Binder designs against a Mycolicibacterium helix-turn-helix protein

The starting design is a 90-residue minibinder that lays a three-stranded sheet against the helices of its target, a helix-turn-helix protein from Mycolicibacterium.

Target sequence: MVRVPLSPEQIRAGQRLGALIRTARAGRAPDEIARAAGISPETLRKIEVGRMPSPSFGTVVGLCEALGLPLQQAVEVWRGDGDEQIAI

Starting binder sequence: PSKEEVKELVKELLEELDESGGKYEDEVIEALKEIFEEFVKSAEEVASFLTELGYKHKYAVDEDDDGRPIAVLLIKLPRVGWINVQYLLQ

This is the structural model for those sequences.
Amino acid sequence: MVRVPLSPEQIRAGQRLGALIRTARAGRAPDEIARAAGISPETLRKIEVGRMPSPSFGTVVGLCEALGLPLQQAVEVWRGDGDEQIAI
Amino acid sequence: PSKEEVKELVKELLEELDESGGKYEDEVIEALKEIFEEFVKSAEEVASFLTELGYKHKYAVDEDDDGRPIAVLLIKLPRVGWINVQYLLQ
Repeated sequence: MVRVPLSPEQIRAGQRLGALIRTARAGRAPDEIARAAGISPETLRKIEVGRMPSPSFGTVVGLCEALGLPLQQAVEVWRGDGDEQIAI
Repeated sequence: PSKEEVKELVKELLEELDESGGKYEDEVIEALKEIFEEFVKSAEEVASFLTELGYKHKYAVDEDDDGRPIAVLLIKLPRVGWINVQYLLQ
């Protein structure tokens, strides 16, 4: 099966999500967070550095729960929505 | 350049990015990385600049794949939303 490459916007969204997870985890052991989220530490690292920019929803929920991070914040960061509309 | 001059340059870059609606996001982020890597090594100092400028942000110190220390920054701009800036610490 041939997959369509991710758009630059999708890659950037995944990189933002990974950065959010890194900042929320900072100071805590990666192995503990990965275990609590039900993923391997290797998978957590890939997500954090943006090498897995579109993790499954279940993985994102599990990470948010393990980190005490509101799921809505992950959504906001993924979408990259500003508070103000850009004029046309 | 003084800390005040660096902070002003950062402010101008972020405002230009936000006003353009993200049109040159990659170029502006690369310029910010170069400024931080050259003139501001401390992630805490960059976070202080962002606080003084009124930007919501998150940061951490982490390592790249080669074990080199990096700063990981998320900055929320009023119009374009969150941007991701990462740069090497020495």

The binder's Lys58, Ala60, Val72 and Leu74 cover a helical patch formed by target Ala19, Leu20 and Thr23, while its Trp82 rests against target Glu76 and Val77. On one side, binder Asp62 and Asp65 pair with target arginines. On the other, binder Lys76 and Pro78 meet the target's acidic tail.

All structures and binding changes here are computed, and none has been confirmed by measurement. Each design is made from, and compared with, the template, meaning the best design up to that point. Swaps always refer to binder residues.

Following Glu63→Asp + Trp82→Lys, the binder is predicted to bind much more weakly, and it cannot be placed reliably on the target. In the template, Glu63 makes backbone hydrogen bonds involving target Arg22 and Arg45, and Trp82 lies against target Glu76 and Val77. Lysine could complement the glutamate's charge, but it offers no broad ring to cover the valine. Aspartate's shorter reach may also contribute.

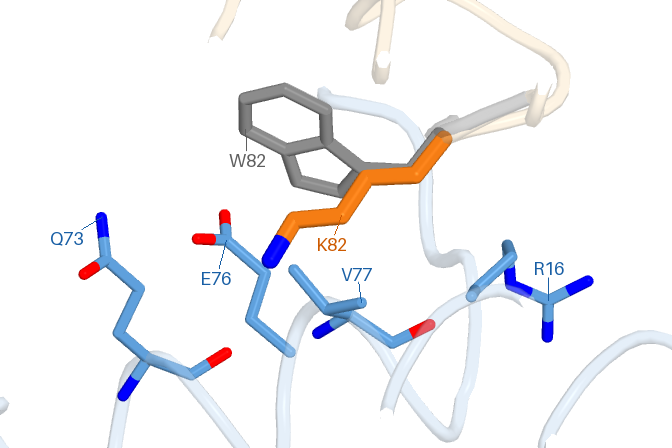
Trp82→Lys, overlaid on the earlier pose near target Glu76 and Val77, with the old side chain gray, the new one orange and target residues blue. Only one of the repeated predictions is pictured each time, with dashes for its possible hydrogen bonds; a bond that most other predictions lack is treated as absent in the text.

The Glu25→Ser + Leu74→Ser variant seems, in the model, to bind far less strongly than the template, and its position is uncertain. Glu25 only grazes target Arg12, whereas Leu74 sits against target Arg16, Ala19 and Leu20. A small, polar serine would leave that largely hydrophobic patch poorly covered, which is the likelier explanation.

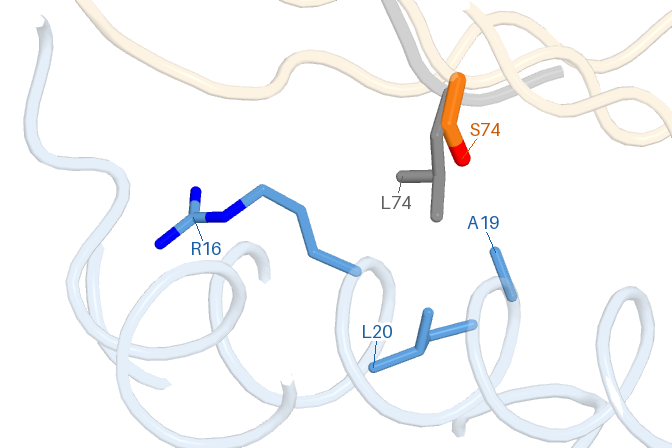
Leu74→Ser, overlaid on the earlier pose beside target Arg16, Ala19 and Leu20.

Taken together, Val72→Ala + Leu77→Phe are predicted to disfavor binding heavily, and no dependable arrangement emerges. Val72 fills the space against target Ala19 and Arg22, which alanine would partly vacate. Leu77 has little contact beyond brushing target Gly82, so any harm from the larger ring might arise within the binder itself.

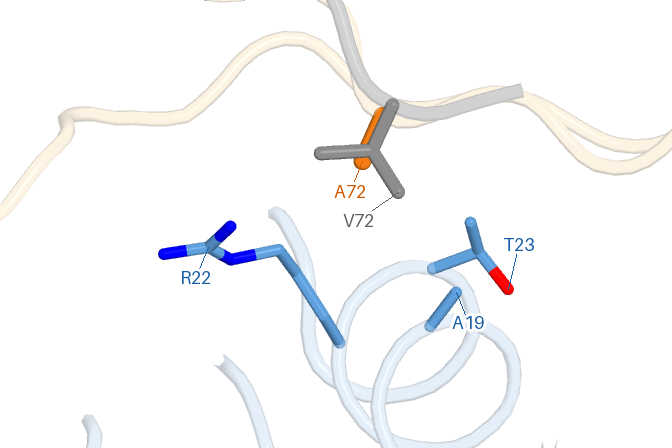
Val72→Ala with target Ala19, Arg22 and Thr23.

Modelling Ala60→Gly + Asp62→Glu suggests much poorer binding, with no well-defined complex. Glycine removes the methyl group that meets target Thr23 and tends to loosen a strand. Asp62 forms salt bridges with target Arg22 and Arg25 while lying close to target Glu48. Glutamate keeps the charge but carries it farther out, perhaps upsetting that balance.

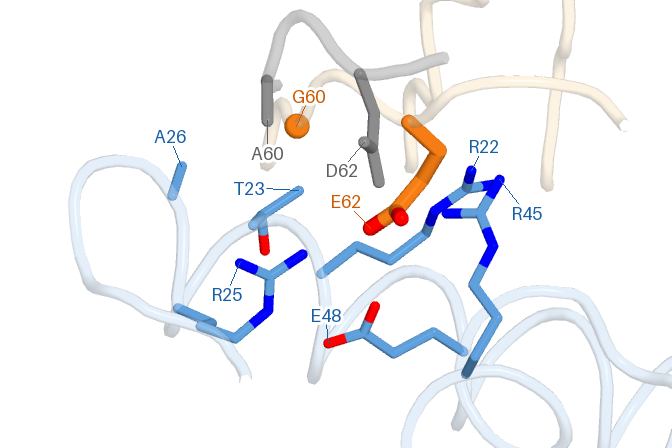
Asp62→Glu and Ala60→Gly, overlaid on the earlier pose near target Arg22, Thr23, Arg25 and Glu48.

Asn84→Val + Leu88→Glu, both in the binder's third strand, favor binding in the prediction, and this design becomes the template. Asn84 touches target Arg16, and valine keeps that contact while adding target Ala19. Valine suits a strand and plausibly extends the hydrophobic face. Position 88 has no lasting target contact in either form, though its share cannot be separated out. Elsewhere, binder Asp62 gains target Ala26 and binder Val72 gains target Thr23, while binder Lys58 leaves Thr23 and binder Gln86 loses its hydrogen bond to target Arg22.

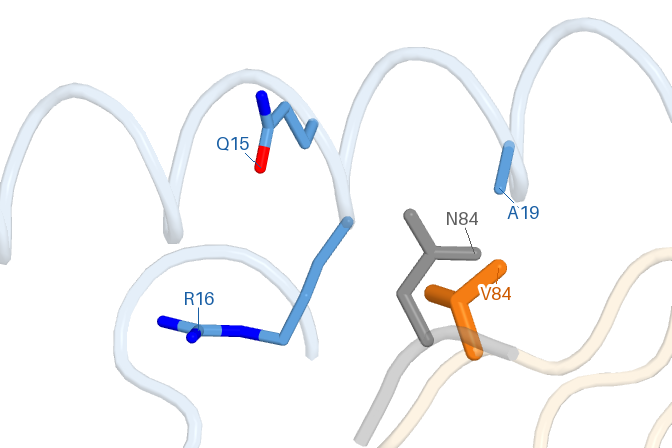
Asn84→Val with target Gln15, Arg16 and Ala19.

Against the template, Arg79→Gln + Val84→Ile likely loses on predicted binding. Neutral glutamine gives up the salt bridge and packing that Arg79 has with target Glu84. Isoleucine retains target Arg16 and Ala19 and reaches Gln15 as well, and binder Trp82 picks up target Gly80. The lost charge pair may outweigh these additions, although isoleucine could also be a poorer fit.

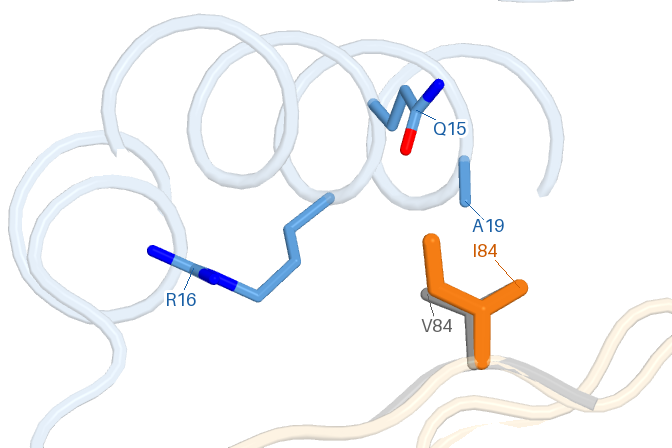
Val84→Ile with target Gln15, Arg16 and Ala19.

With Leu74→Trp + Trp82→Gln, the binder is expected to bind much more weakly, and the model finds no convincing placement. Tryptophan may be too bulky for the space Leu74 occupies against target Ala19 and Leu20. Meanwhile, glutamine removes the aromatic cover over target Glu76 and Val77. Moving the large ring from one site to the other apparently fails to compensate.

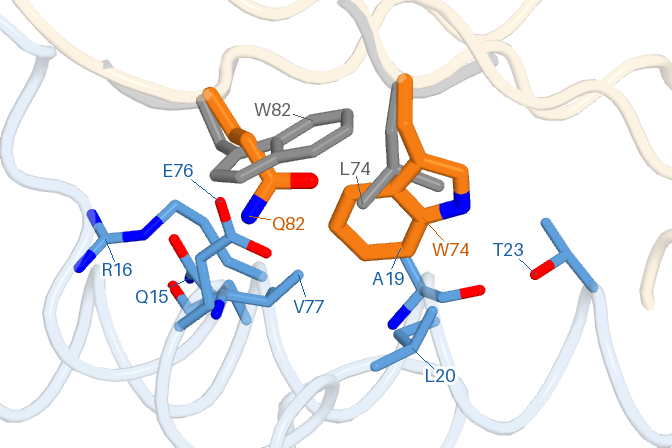
Leu74→Trp and Trp82→Gln, overlaid on the earlier pose near target Ala19, Leu20, Glu76 and Val77.

It seems from the prediction that the Gly21→Arg + Pro69→Lys variant binds more strongly than the template. It takes over that role, retaining Val84 and Glu88. Gly21, in a binder loop, scarcely reaches target Ile86, but arginine extends to hydrogen-bond with the backbone of target Glu84. A long, positive side chain is a reasonable partner for this acidic tail. Binder Trp82 also gains contact with target Gly80. Position 69 makes no persistent contact before or after, but replacing proline may help the second strand, so the credit stays with the pair.

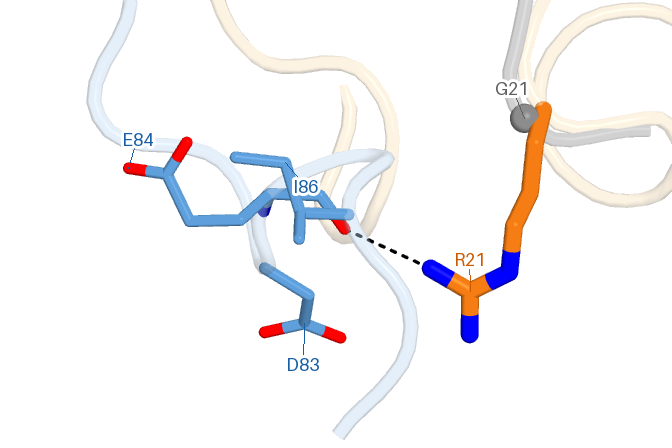
Gly21→Arg with target Asp83, Glu84 and Ile86.

As a pair, Ala60→Gly + Leu74→Gln appear to disfavor modelled binding strongly, leaving the binder's location unresolved. The template's contacts from Ala60 to target Thr23 and from Leu74 to target Ala19 and Leu20 are both at stake. Glutamine is close to leucine in size, but burying its amide on this patch would probably leave hydrogen bonds unsatisfied.

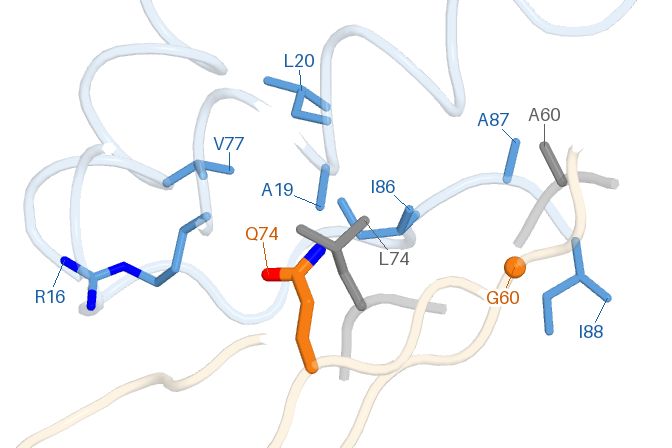
Leu74→Gln and Ala60→Gly, with target Arg16, Ala19, Leu20 and Val77 among the residues drawn.

Calculations on Asp64→Pro + Gly81→Glu suggest far poorer binding. Position 64 only skims target Arg22 either way. Glu81 looks useful locally, replacing glycine's faint contacts with a salt bridge to target Arg16 and packing against target Gly80. However, binder Lys58 loses its packing with target Gln73, binder Asp65 its salt bridge to target Arg45, and binder Pro78 its backbone bond to target Asp83, even as binder Gln86 regains target Arg22. Adding a proline and removing a loop glycine may both strain the backbone.

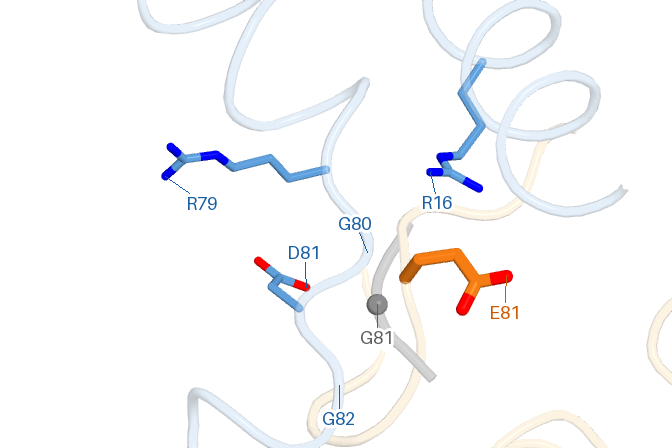
Gly81→Glu with target Arg16, Gly80, Asp81 and Gly82.

Within the binding face, Asp62→Glu + Val72→Ile are computed to disfavor binding by a wide margin. Glu62 keeps the salt bridges to target Arg22 and Arg25 and is no longer close to target Glu48. Ile72 still meets target Ala19 and Arg22 but loses Thr23, and binder Trp82 loses its packing against target Gly80. These modest changes do not explain so large a drop, though the longer side chains may disturb a close fit.

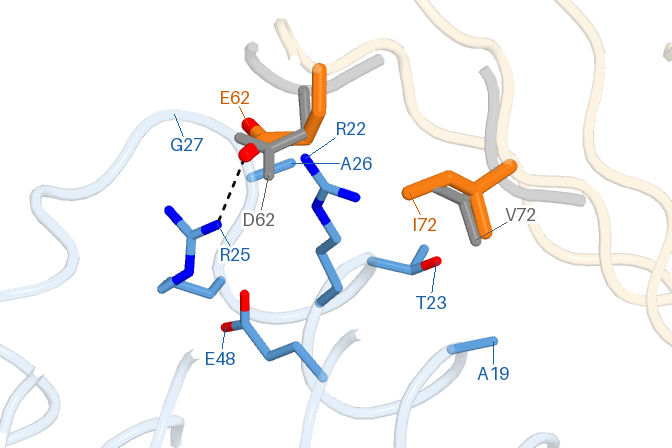
Asp62→Glu and Val72→Ile with target Ala19, Arg22, Thr23, Arg25 and Glu48.

Compared with the template, Leu74→Tyr + Trp82→Tyr likely loses heavily on predicted binding, and the complex is poorly determined. Tyr74 would bring a rigid ring and a hydroxyl to leucine's site on target Ala19 and Leu20. Tyr82 offers a smaller ring where tryptophan spans target Glu76, Val77 and Gly80 and shares a backbone hydrogen bond with Gly80.

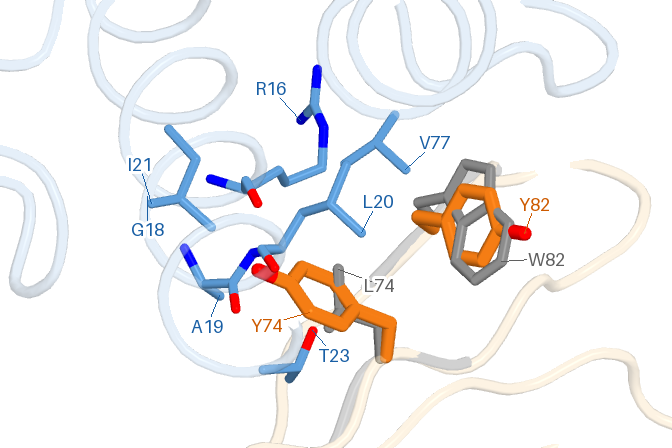
Trp82→Tyr and Leu74→Tyr, overlaid on the earlier pose near target Ala19, Leu20, Thr23 and Val77.

After Leu74→Ile + Trp82→Tyr, predicted binding is much weaker than the template's. Ile74 still touches target Ala19 and Leu20. Tyr82 keeps target Glu76, Val77 and the backbone bond to Gly80, but no longer packs against that glycine. Binder Lys58 loses its hydrogen bond and packing with target Gln73, and binder Val72 loses target Arg22. Even conservative changes in shape may therefore shift how the sheet sits.

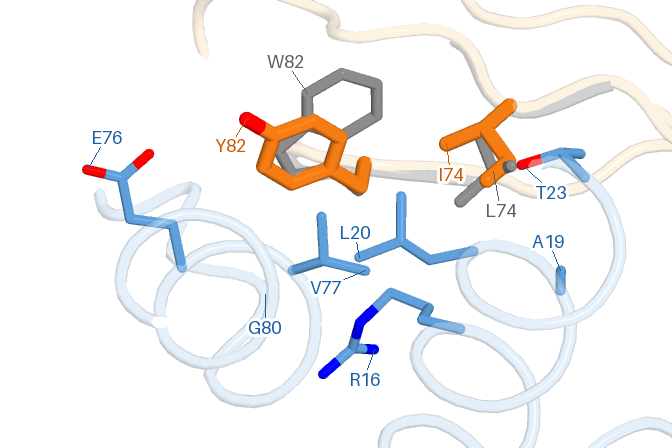
Trp82→Tyr and Leu74→Ile with target Ala19, Leu20, Glu76, Val77 and Gly80.

The Lys56→Leu + Leu74→Phe variant seems to bind far less strongly than the template when modelled. Leu56 trades a salt bridge with target Glu76 for a glancing touch on target Ala87. Phe74 keeps target Ala19 and Leu20, but binder Lys58 loses both Leu20 and Gln73 of the target, possibly crowded out by the ring. A restored hydrogen bond from binder Gln86 to target Arg22 does not make up the difference.

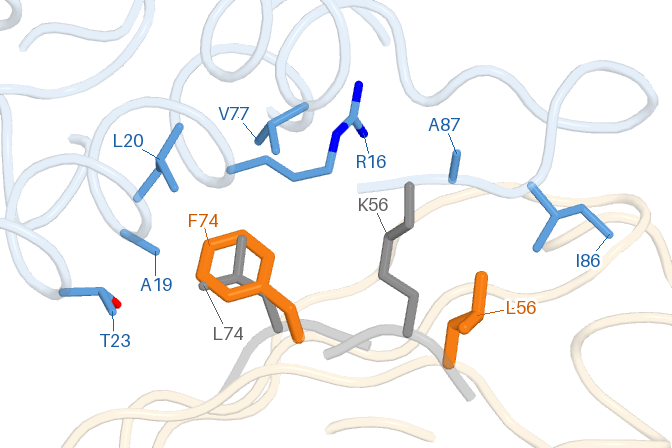
Leu74→Phe and Lys56→Leu, with target Ala19, Leu20, Val77 and Ala87 among the residues drawn.

In combination, Asp62→Asn + Leu74→Met are predicted to disfavor binding sharply. Asn62 hydrogen-bonds to target Arg22 but cannot form aspartate's salt bridges with Arg22 and Arg25. Met74 keeps target Ala19 and Leu20 and adds Val77. The sheet's contacts rearrange, with binder Lys58 moving from target Gln73 to Thr23, and binder Ala60 and Val61 engaging target Arg22 as binder Val72 leaves it. The missing charge is a plausible cause, though methionine may share responsibility.

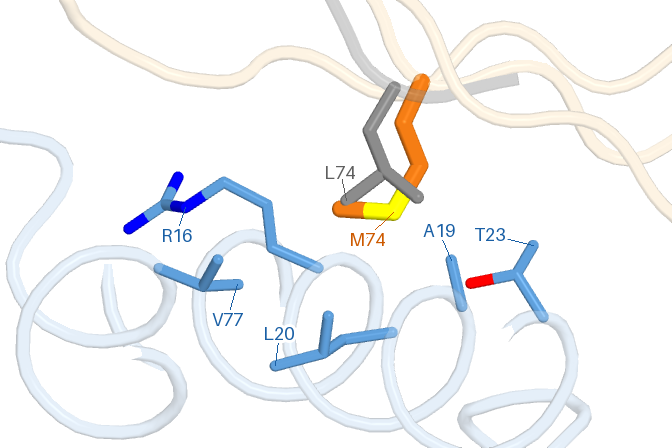
Leu74→Met with target Arg16, Ala19, Leu20, Thr23 and Val77.

Modelling Lys56→Ile + Leu74→His points to much poorer binding, without a trustworthy bound structure. Isoleucine cannot replace the salt bridge from Lys56 to target Glu76, and histidine would put a polar ring where leucine meets target Ala19 and Leu20.

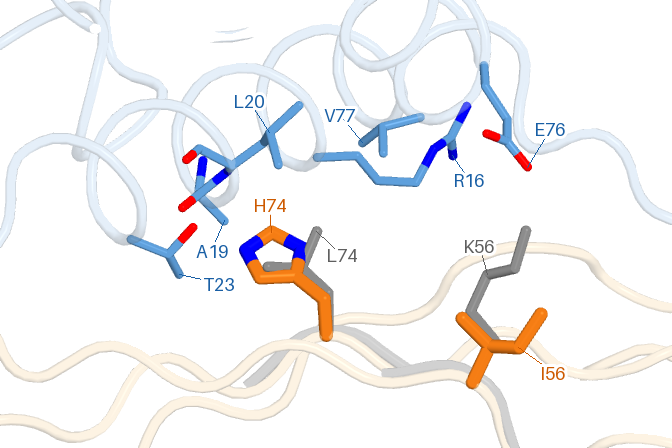
Leu74→His and Lys56→Ile, overlaid on the earlier pose near target Ala19, Leu20, Glu76 and Val77.

The best design overall carries Gly21→Arg + Pro69→Lys + Asn84→Val + Leu88→Glu. It is predicted to bind far better than the starting design, and its interface is modelled with confidence.

Final binder sequence: PSKEEVKELVKELLEELDESRGKYEDEVIEALKEIFEEFVKSAEEVASFLTELGYKHKYAVDEDDDGRKIAVLLIKLPRVGWIVVQYELQ

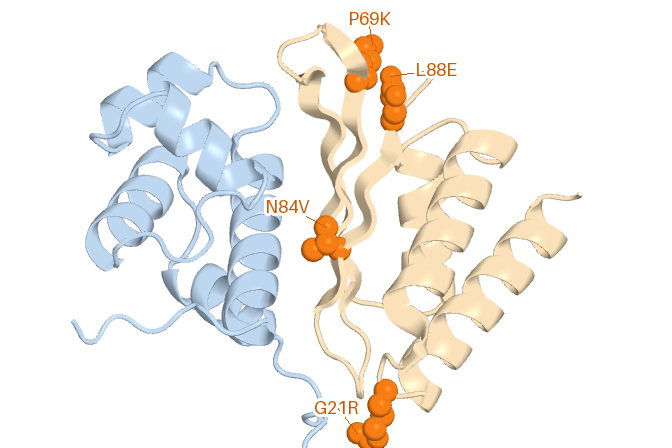
The whole final complex, with the target pale blue, the binder pale orange and side chains that differ from the start as orange spheres.

For this target, the predictions favor a closely fitted hydrophobic face on the binder: Ala60 against target Thr23, Val72 against Ala19, Arg22 and Thr23, Leu74 against Ala19 and Leu20, Val84 against Arg16 and Ala19, and Trp82 against Glu76, Val77 and Gly80. Every design replacing Leu74 fares much worse, whether the substitute is polar, aromatic or aliphatic. Swaps always come in pairs, however, so no single preference is isolated.

Around that face, the predictions favor complementary charges. Binder Asp62 meets target Arg22 and Arg25, and binder Asp65 meets target Arg45. Binder Lys56 and Lys76 pair with target Glu76, while binder Lys58 contacts target Leu20 and hydrogen-bonds to Gln73. At the target's tail, binder Arg21 bonds to the backbone of Glu84, and binder Pro78 and Arg79 make backbone bonds with Asp83.

The models argue against resizing the central side chains, lengthening Asp62, removing charge at binder positions 56, 62 or 79, and combining Pro64 with Glu81. They favor keeping the central fit intact and adding contacts at its edges, provided the existing ones stay in place.